# Nanobody mutations at a strand-and-loop surface of an organic solvent tolerance-like domain

The binder covered a patch of β-strands and adjoining loops on its target, an organic solvent tolerance-like N-terminal domain-containing protein from Gammaproteobacteria. This surface mixed aliphatic and aromatic side chains with polar and charged ones. The binder was a 116-residue nanobody (VHH), numbered here sequentially along the chain. All structures and binding effects described below were computed, not measured.

Target sequence: MIKKILSLFLACSLYAGEPDDLVINSDKVNIANNENKVIFSENISIDSGMVLINANKAIYDNDTKIIEITGNPSSLKSLDNKKDFYGSASKIVFYNNEKVHLIGNAKMKYDNMTISSEKIIFSPSSGFIESN

Starting binder: QVQLVESGGGLVQPRGSLRLSCAASGFTGLPDLVSWYRQAPGKEREMVSTIIELVKNTNYSDSVKGRFTISRDNAKNTVYLHMNSLKPEDTAVYYCNAQEGPLNPWGQGTQVTVSS

Modelled complex:
């Protein structure tokens, strides 16, 4: 069971389109070519395959691929029904599924735990949470 | 050495359709961020549509939303603009533009003329 799936996964994962696509949707988009950035505004949703982030503004840096997200507040939640986490903050910095920063009145609920801090570092892939 | 070449423009009747192509060469693959702009006589160049592959985003100006569709074909290193329900107000030179690192090339443009 697991070995056959893992073997196919390893052989095809580079070209089979693993569901780790990053999708940004918004009502408005502005291109800041001179700064190599894309500004998304109004009704922002960011789907990383593991989390869904909702916000009012997101800045995509086309050089670093880092997304800086702001809202009143910005929110983050799990996309897997078997995992139950939720977070909010004034700003979320999405580096990848390994590292997300929640900054400014940051709150995180995970496995019946609640964490409040000025900054929370969260790894969607591992579930690691660090504060202050 | 990087180059963008537009094609597919022409004369078309109102409510007609055209497909514009933007062929990229000299890049390592098709750039992530590709946009279509247009410029009508006596007007400033304006954004029409943008595609950003890494975040699966397409965007359209209000004047073309619902009528135009941007798409890409990575195997052909080409971005398309499918234009439907064309209006005389769509008459312009259409340019493609890409951003890849410090490079921000423009094509030479393709004329679209919608008869009135």
């Amino acid at each position: 069971m697991i070995k056959k799936i893992l073997s196919l996964f390893l052989a095809c994962s580079l070209y089979a389109g693993e569901p780790d696509d990053l999708v940004i949707n918004s009502d408005k988009v502005n291109i800041a070519n001179n700064e190599n950035k894309v500004i998304f505004s109004e009704n922002i949703s960011i789907d990383s395959g593991m989390v869904l982030i909702n916000a009012n503004k997101a800045i995509y840096d086309n050089d670093t691929k880092i997304i800086e997200i702001t809202g009143n507040p910005s929110s983050l939640k799990s996309l897997d029904n078997k995992k139950d986490f939720y977070g909010s903050a004034s700003k979320i910095v999405f580096y990848n599924n390994e590292k997300v920063h929640l900054i400014g009145n940051a709150k995180m609920k995970y496995d019946n735990m609640t964490i409040s801090s000025e900054k929370i570092i969260f790894s969607p892939s591992s579930g690691f949470i660090e504060s202050n | 050495q990087v180059q963008l070449v537009e094609s597919g423009g022409g004369l078309v009747q109102p409510r007609g359709s055209l497909r514009l192509s933007c062929a990229a060469s000299g890049f390592t693959g098709l750039p992530d961020l590709v946009s279509w702009y247009r410029q009508a006589p006596g007007k400033e160049r304006e954004m029409v549509s943008t595609i950003i592959e890494l975040v699966k985003n397409t965007n359209y100006s209000d004047s073309v939303k619902g009528r135009f569709t941007i798409s890409r074909d990575n195997a052909k290193n080409t971005v398309y603009l499918h234009m439907n329900s064309l209006k005389p107000e769509d008459t312009a030179v259409y340019y493609c533009n890409a951003q890849e690192g410090p490079l921000n090339p423009w094509g030479q443009g393709t004329q679209v003329t919608v008869s009135s």

Initially, CDR2 supplied most of the interface. Binder V55 and N57 hydrogen-bonded to the backbone of target I24, while binder T50, I52 and N59 rested against target I31, V38 and V29, respectively. Each variant was made from, and compared with, the incumbent, meaning the best design up to that point. All mutations were in the binder.

## Variant 1: L to Q at position 54, G to S at position 101

The predicted binding call for this pair was a gain. In CDR2, Q54 lay against target K65, as leucine had. In CDR3, G101 had only grazed target N36 and D63, whereas serine, which adds a hydroxyl, hydrogen-bonded to both. Binder L33 also gained contact with target N62, and binder Q99 exchanged packing against target N36 for a hydrogen bond to target N33. The new polar bonds may have helped, but neither mutation was tested alone. This variant became the incumbent.

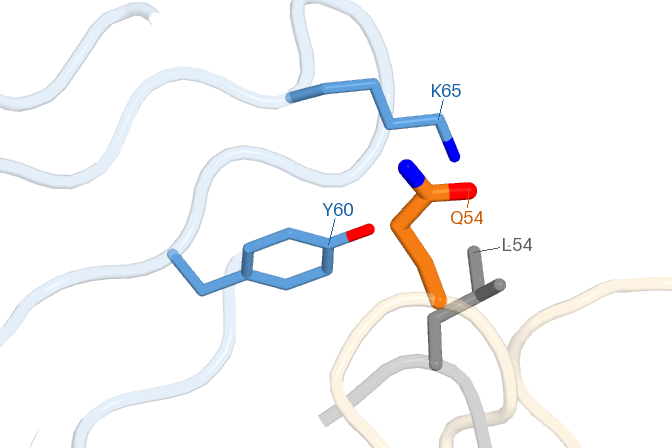
L to Q at position 54 beside target Y60 and K65, with the old side chain gray, the new one orange and target residues blue. In every panel, a dashed line is a polar contact in that particular model; only those that persist from model to model count as bonds in the text.

## Variant 2: K to H at position 56

The computed change in binding with histidine at this CDR2 position was a large decrease. K56 had rested on target Y15 and V23, and the variant could not be placed reliably on the target. A shorter, stiffer histidine may have been unable to reproduce the packing of lysine's long chain. The incumbent was retained.

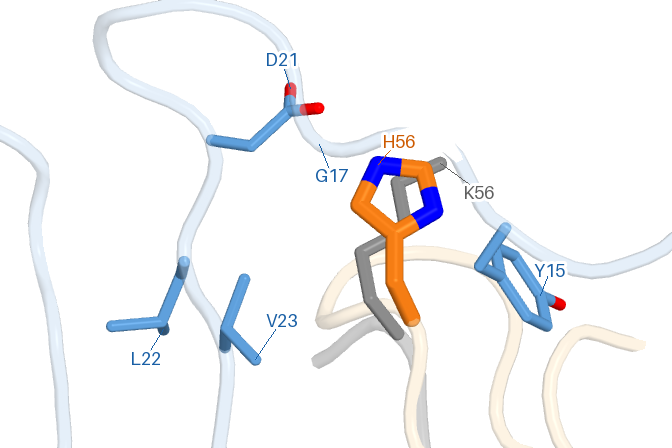
K to H at position 56, overlaid on the earlier pose, near target Y15, D21 and V23.

## Variant 3: E to K at position 53, T to I at 58, N to G at 59, S to N at 101

This form of the binder was predicted to grip the target far less tightly. In the incumbent's CDR2, E53 had no stable partner, T58 touched target Y15 and N59 touched target V29. Binder S101 bonded to target N36 and D63. No dependable bound arrangement emerged, so the loss could not be traced to a particular contact, and all four mutations were dropped.

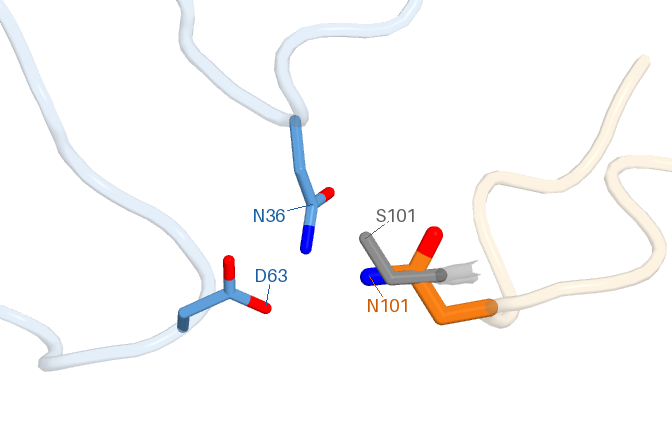
S to N at position 101, with target N36 and D63.

## Variant 4: Q to F at position 54

With phenylalanine at position 54, the binder's hold was predicted to tighten. Glutamine had contacted only target K65; the ring kept that contact and also reached target L22 and Y60. A broad, nonpolar side chain probably suited a site formed by a leucine, an aromatic ring and the hydrocarbon portion of a lysine. The new incumbent carried F54 and S101.

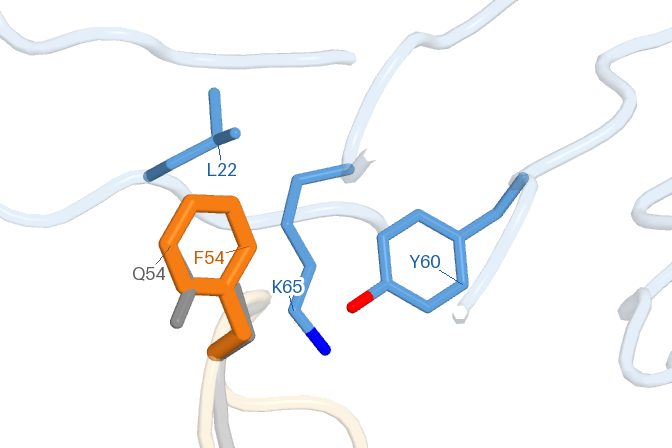
Q to F at position 54, with target L22, Y60 and K65.

## Variant 5: L to Q at position 33

For this CDR1 mutation, modelled binding was greatly weakened relative to the incumbent. Leucine had packed against target V38 and N62, whereas glutamine merely brushed these and target I31 and Y60. New contacts from binder D32 to target Y60 and from binder Q99 to target N33 did not compensate. A polar amide was probably a poor partner for the target valine, and L33 stayed.

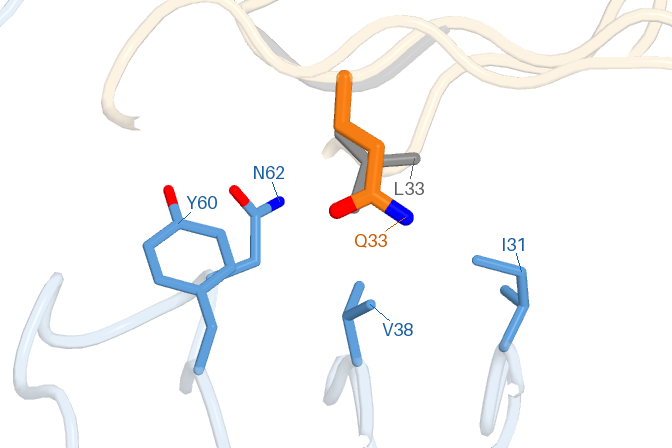
L to Q at position 33, with the old binder overlaid on the new pose, near target I31, V38, Y60 and N62.

## Variant 6: D to N at position 32, L to F at 33, F to L at 54, N to V at 59

Against the incumbent, this variant was expected to bind much more weakly. In CDR1, position 32 traded a salt bridge with target K65 for hydrogen bonds to target Y60 and N62. Binder F33 and V59 kept their predecessors' partners, and each added target I31. Binder L54, however, lost target L22 and Y60, retaining only K65. That loss plausibly contributed, although the four effects were not separable. None was carried forward.

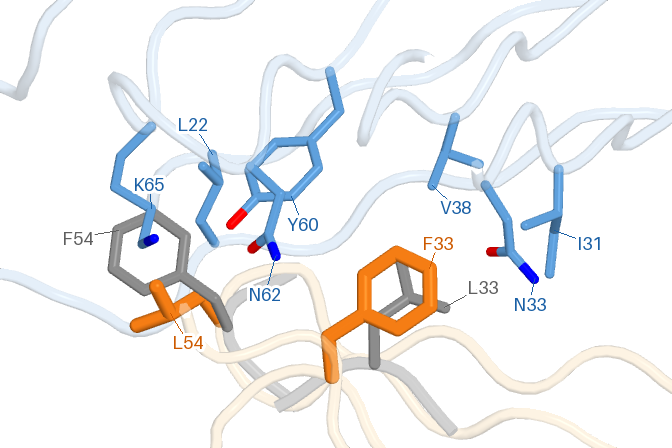
L to F at position 33 and F to L at position 54, near target L22, I31, V38, Y60, N62 and K65.

## Variant 7: S to P at position 35, V to G at 55, N to Y at 59, S to N at 101

The predicted call for this set was a large loss, and no reliable complex was obtained. Binder V55 had nestled against target L22, I24 and Y60 while pairing with the I24 backbone. Binder S35, in CDR1, had skimmed target I31, and binder N59 and S101 had engaged target V29 and N36, respectively. Glycine removes a packing side chain and proline can disrupt a strand, but either explanation remained conjecture. The incumbent stood.

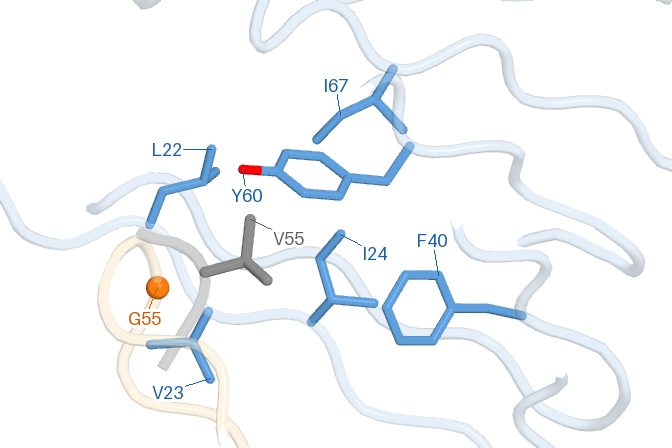
V to G at position 55, overlaid on the earlier pose, near target L22, I24 and Y60.

## Variant 8: S to T at position 35, N to R at position 57

Computed binding decreased sharply with this pair. S35 had been marginal to the interface, whereas N57 had bonded to the backbone of target I24 and leaned on target F40. The variant's placement was uncertain. Arginine may have been too long to preserve that geometry, though a cost from T35 could not be excluded. Neither mutation was kept.

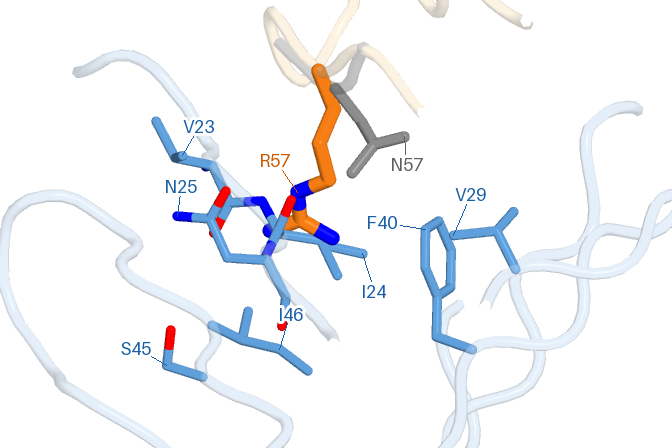
N to R at position 57, overlaid on the earlier pose, near target I24, V29 and F40.

## Variant 9: N to L at position 57

The L57 form was predicted to grip the target much less tightly. Leucine kept contact with target F40 and added V29, but lost the hydrogen bond to the target I24 backbone. Elsewhere, binder K56 gained a salt bridge to target D21, and binder L33 lost target V38. Because leucine resembles asparagine in size, the result suggested that the amide's hydrogen bond mattered more than extra nonpolar contact. N57 was retained.

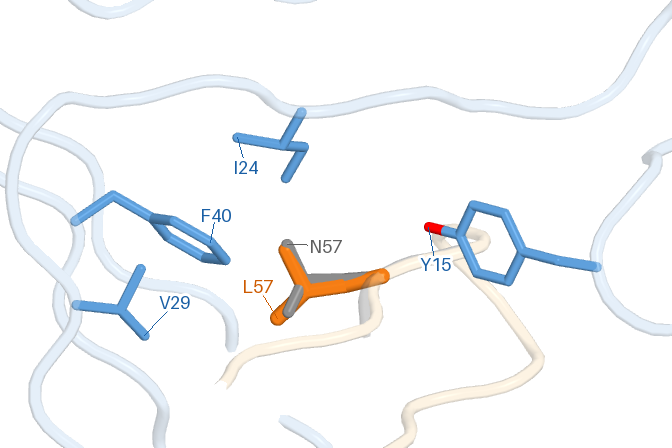
N to L at position 57, with the old binder overlaid on the new pose, near target I24, V29 and F40.

## Variant 10: Q to H at position 99, S to D at position 101

With both CDR3 mutations present, the binder's hold was expected to loosen. H99 preserved glutamine's contact with target I31 but not its backbone hydrogen bond to target N62. D101 lost serine's bond to target N36 and found no lasting partner. The missing bonds may have outweighed a new one between binder D32 and target Y60. The incumbent was unchanged.

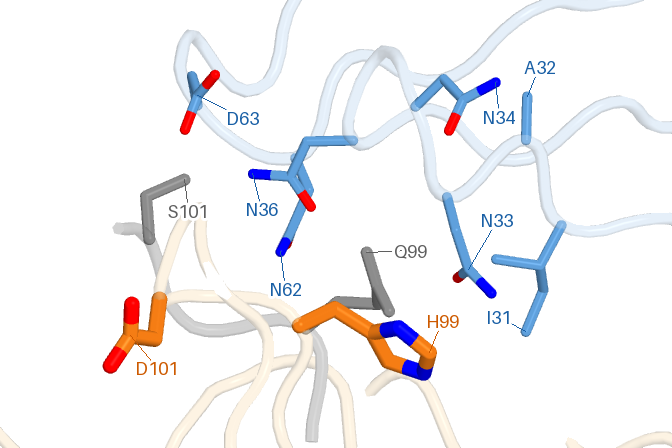
Q to H at position 99 and S to D at position 101, near target I31, N36, N62 and D63.

## Variant 11: S to T at position 35, N to D at position 59

For this pair, modelled binding fell far below that of the incumbent, which was kept. Binder S35 had scarcely reached target I31, and binder N59 had packed against target V29. The variant had no trustworthy binding orientation. A negative charge beside the valine could have been unfavorable, but T35, shared with variant 8, could also have been responsible.

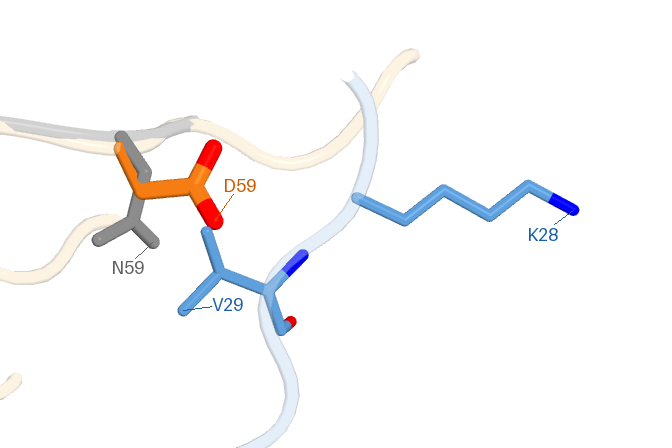
N to D at position 59, overlaid on the earlier pose, with target K28 and V29.

## Variant 12: F to E at position 54, N to Q at position 104

Compared with the incumbent, this variant was predicted to bind far more weakly, and its position on the target was unresolved. F54 had spanned target L22, Y60 and K65, while N104 in CDR3 had only grazed target N34. Replacing the ring with a carboxylate seemed the likelier cause, despite the nearby lysine, but was not tested alone. Both mutations were discarded.

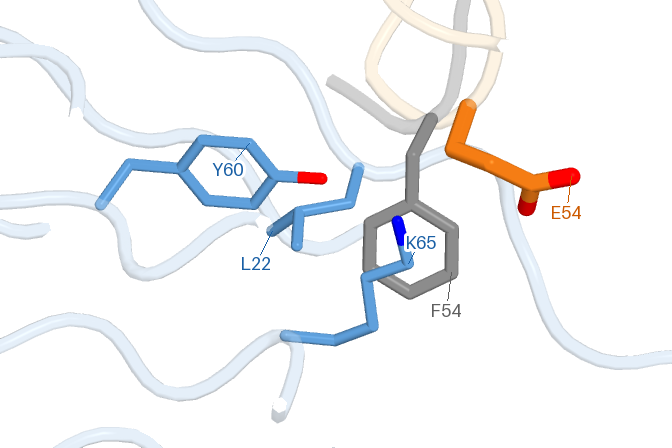
F to E at position 54, overlaid on the earlier pose, with target L22, Y60 and K65.

## Variant 13: F to K at position 54

The computed binding call for lysine at position 54 was a large loss. Like leucine and glutamine before it, lysine contacted target K65 without engaging L22 or Y60. Binder L33 also lost target V38, while binder D32 gained a hydrogen bond to target Y60. Lost ring packing, perhaps compounded by repulsion between the lysines, offered a likely explanation. F54 stayed.

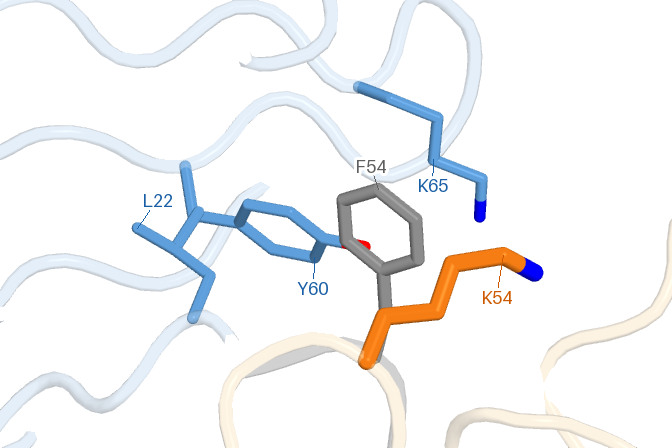
F to K at position 54, with target L22, Y60 and K65.

## Variant 14: D to P at position 32, S to M at 35, F to Y at 54, N to Q at 104

The predicted change in binding was a steep decrease. Binder D32 had formed a salt bridge with target K65, and binder F54 had covered target L22, Y60 and K65; positions 35 and 104 had been peripheral. With no credible complex, contacts could not explain the result or show whether tyrosine alone would be tolerated. The incumbent remained.

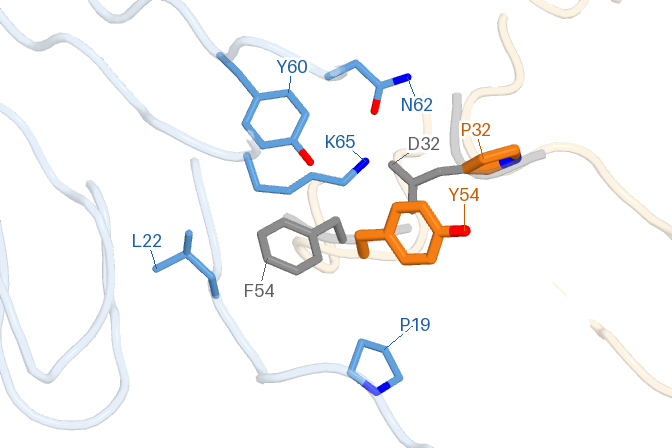
F to Y at position 54 and D to P at position 32, near target L22, Y60, N62 and K65.

## Variant 15: D to G at position 32, I to L at 52, V to T at 55, S to T at 101

This form was modelled as gripping far less tightly and could not be positioned with confidence. The mutations affected binder D32's salt bridge, I52's packing against target V38 and Y60, V55's site at target I24, and S101's bond to target N36. Threonine matches valine in shape but would put a hydroxyl among largely nonpolar neighbors, one of several possible costs. The set was dropped.

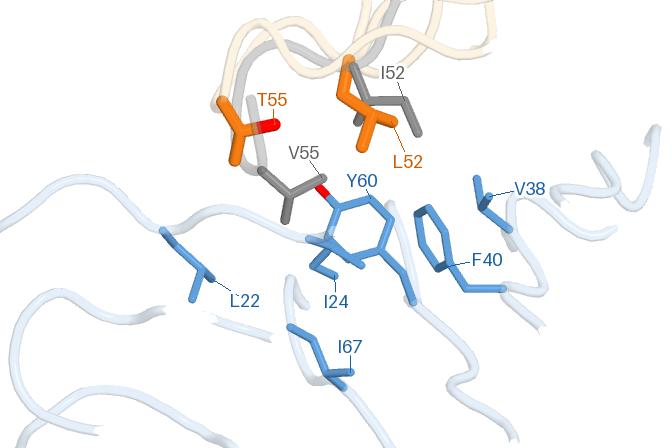
V to T at position 55 and I to L at position 52, overlaid on the earlier pose, near target L22, I24, V38, F40 and Y60.

## Variant 16: D to N at position 32, L to I at 33, S to G at 101, P to D at 102

With these four mutations present, the binder's hold was predicted to tighten. N32 replaced the salt bridge to target K65 with hydrogen bonds to target Y60 and N62, and I33 preserved packing against target V38 and N62. In CDR3, G101 gave up the bond to target N36, and neither residue at position 102 made stable contact. Binder I52 lost target Y60. These contacts did not clearly explain the gain, and N32 had made the same bonds in variant 6, so no single mutation could be credited. This variant became the incumbent.

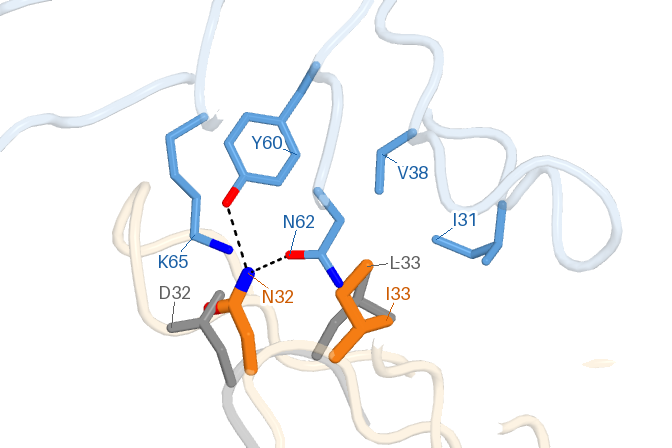
L to I at position 33 and D to N at position 32, near target V38, Y60, N62 and K65.

## The resulting design and the target's preferences

Variant 16 was the best design overall, with a confidently modelled interface and far better predicted binding than the start. It differed from the start by N32, I33, F54 and D102, position 101 having returned to glycine.

Final binder: QVQLVESGGGLVQPRGSLRLSCAASGFTGLPNIVSWYRQAPGKEREMVSTIIEFVKNTNYSDSVKGRFTISRDNAKNTVYLHMNSLKPEDTAVYYCNAQEGDLNPWGQGTQVTVSS

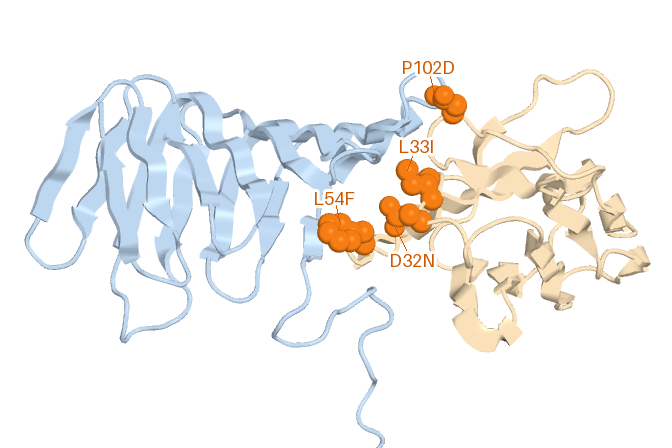
The whole final complex, with the target pale blue, the binder pale orange and side chains that differ from the start as orange spheres.

The predictions favored an interface centered on the binder's CDR2. Phenylalanine at position 54 spanned target L22, Y60 and K65, valine at 55 combined nonpolar packing with backbone pairing to target I24, and asparagine at 57 bonded to that same backbone. Lysine was preferred to histidine at 56, while binder T50, I52 and N59 covered target I31, V38, F40 and V29. In CDR1, a branched aliphatic residue at 33 suited target V38, and asparagine at 32 was favored only as part of a combination. Binder Q99 and framework Y37 added hydrogen bonds to target N62 and N33, respectively, whereas a hydrogen bond from position 101 was dispensable.

The clearest mutations to avoid, each predicted to be costly alone, introduced glutamine at 33, lysine at 54, histidine at 56 or leucine at 57. Mutations at 35, 52, 55, 59 and 104 appeared only in unfavorable combinations, which argued for caution at those positions without establishing their individual effects.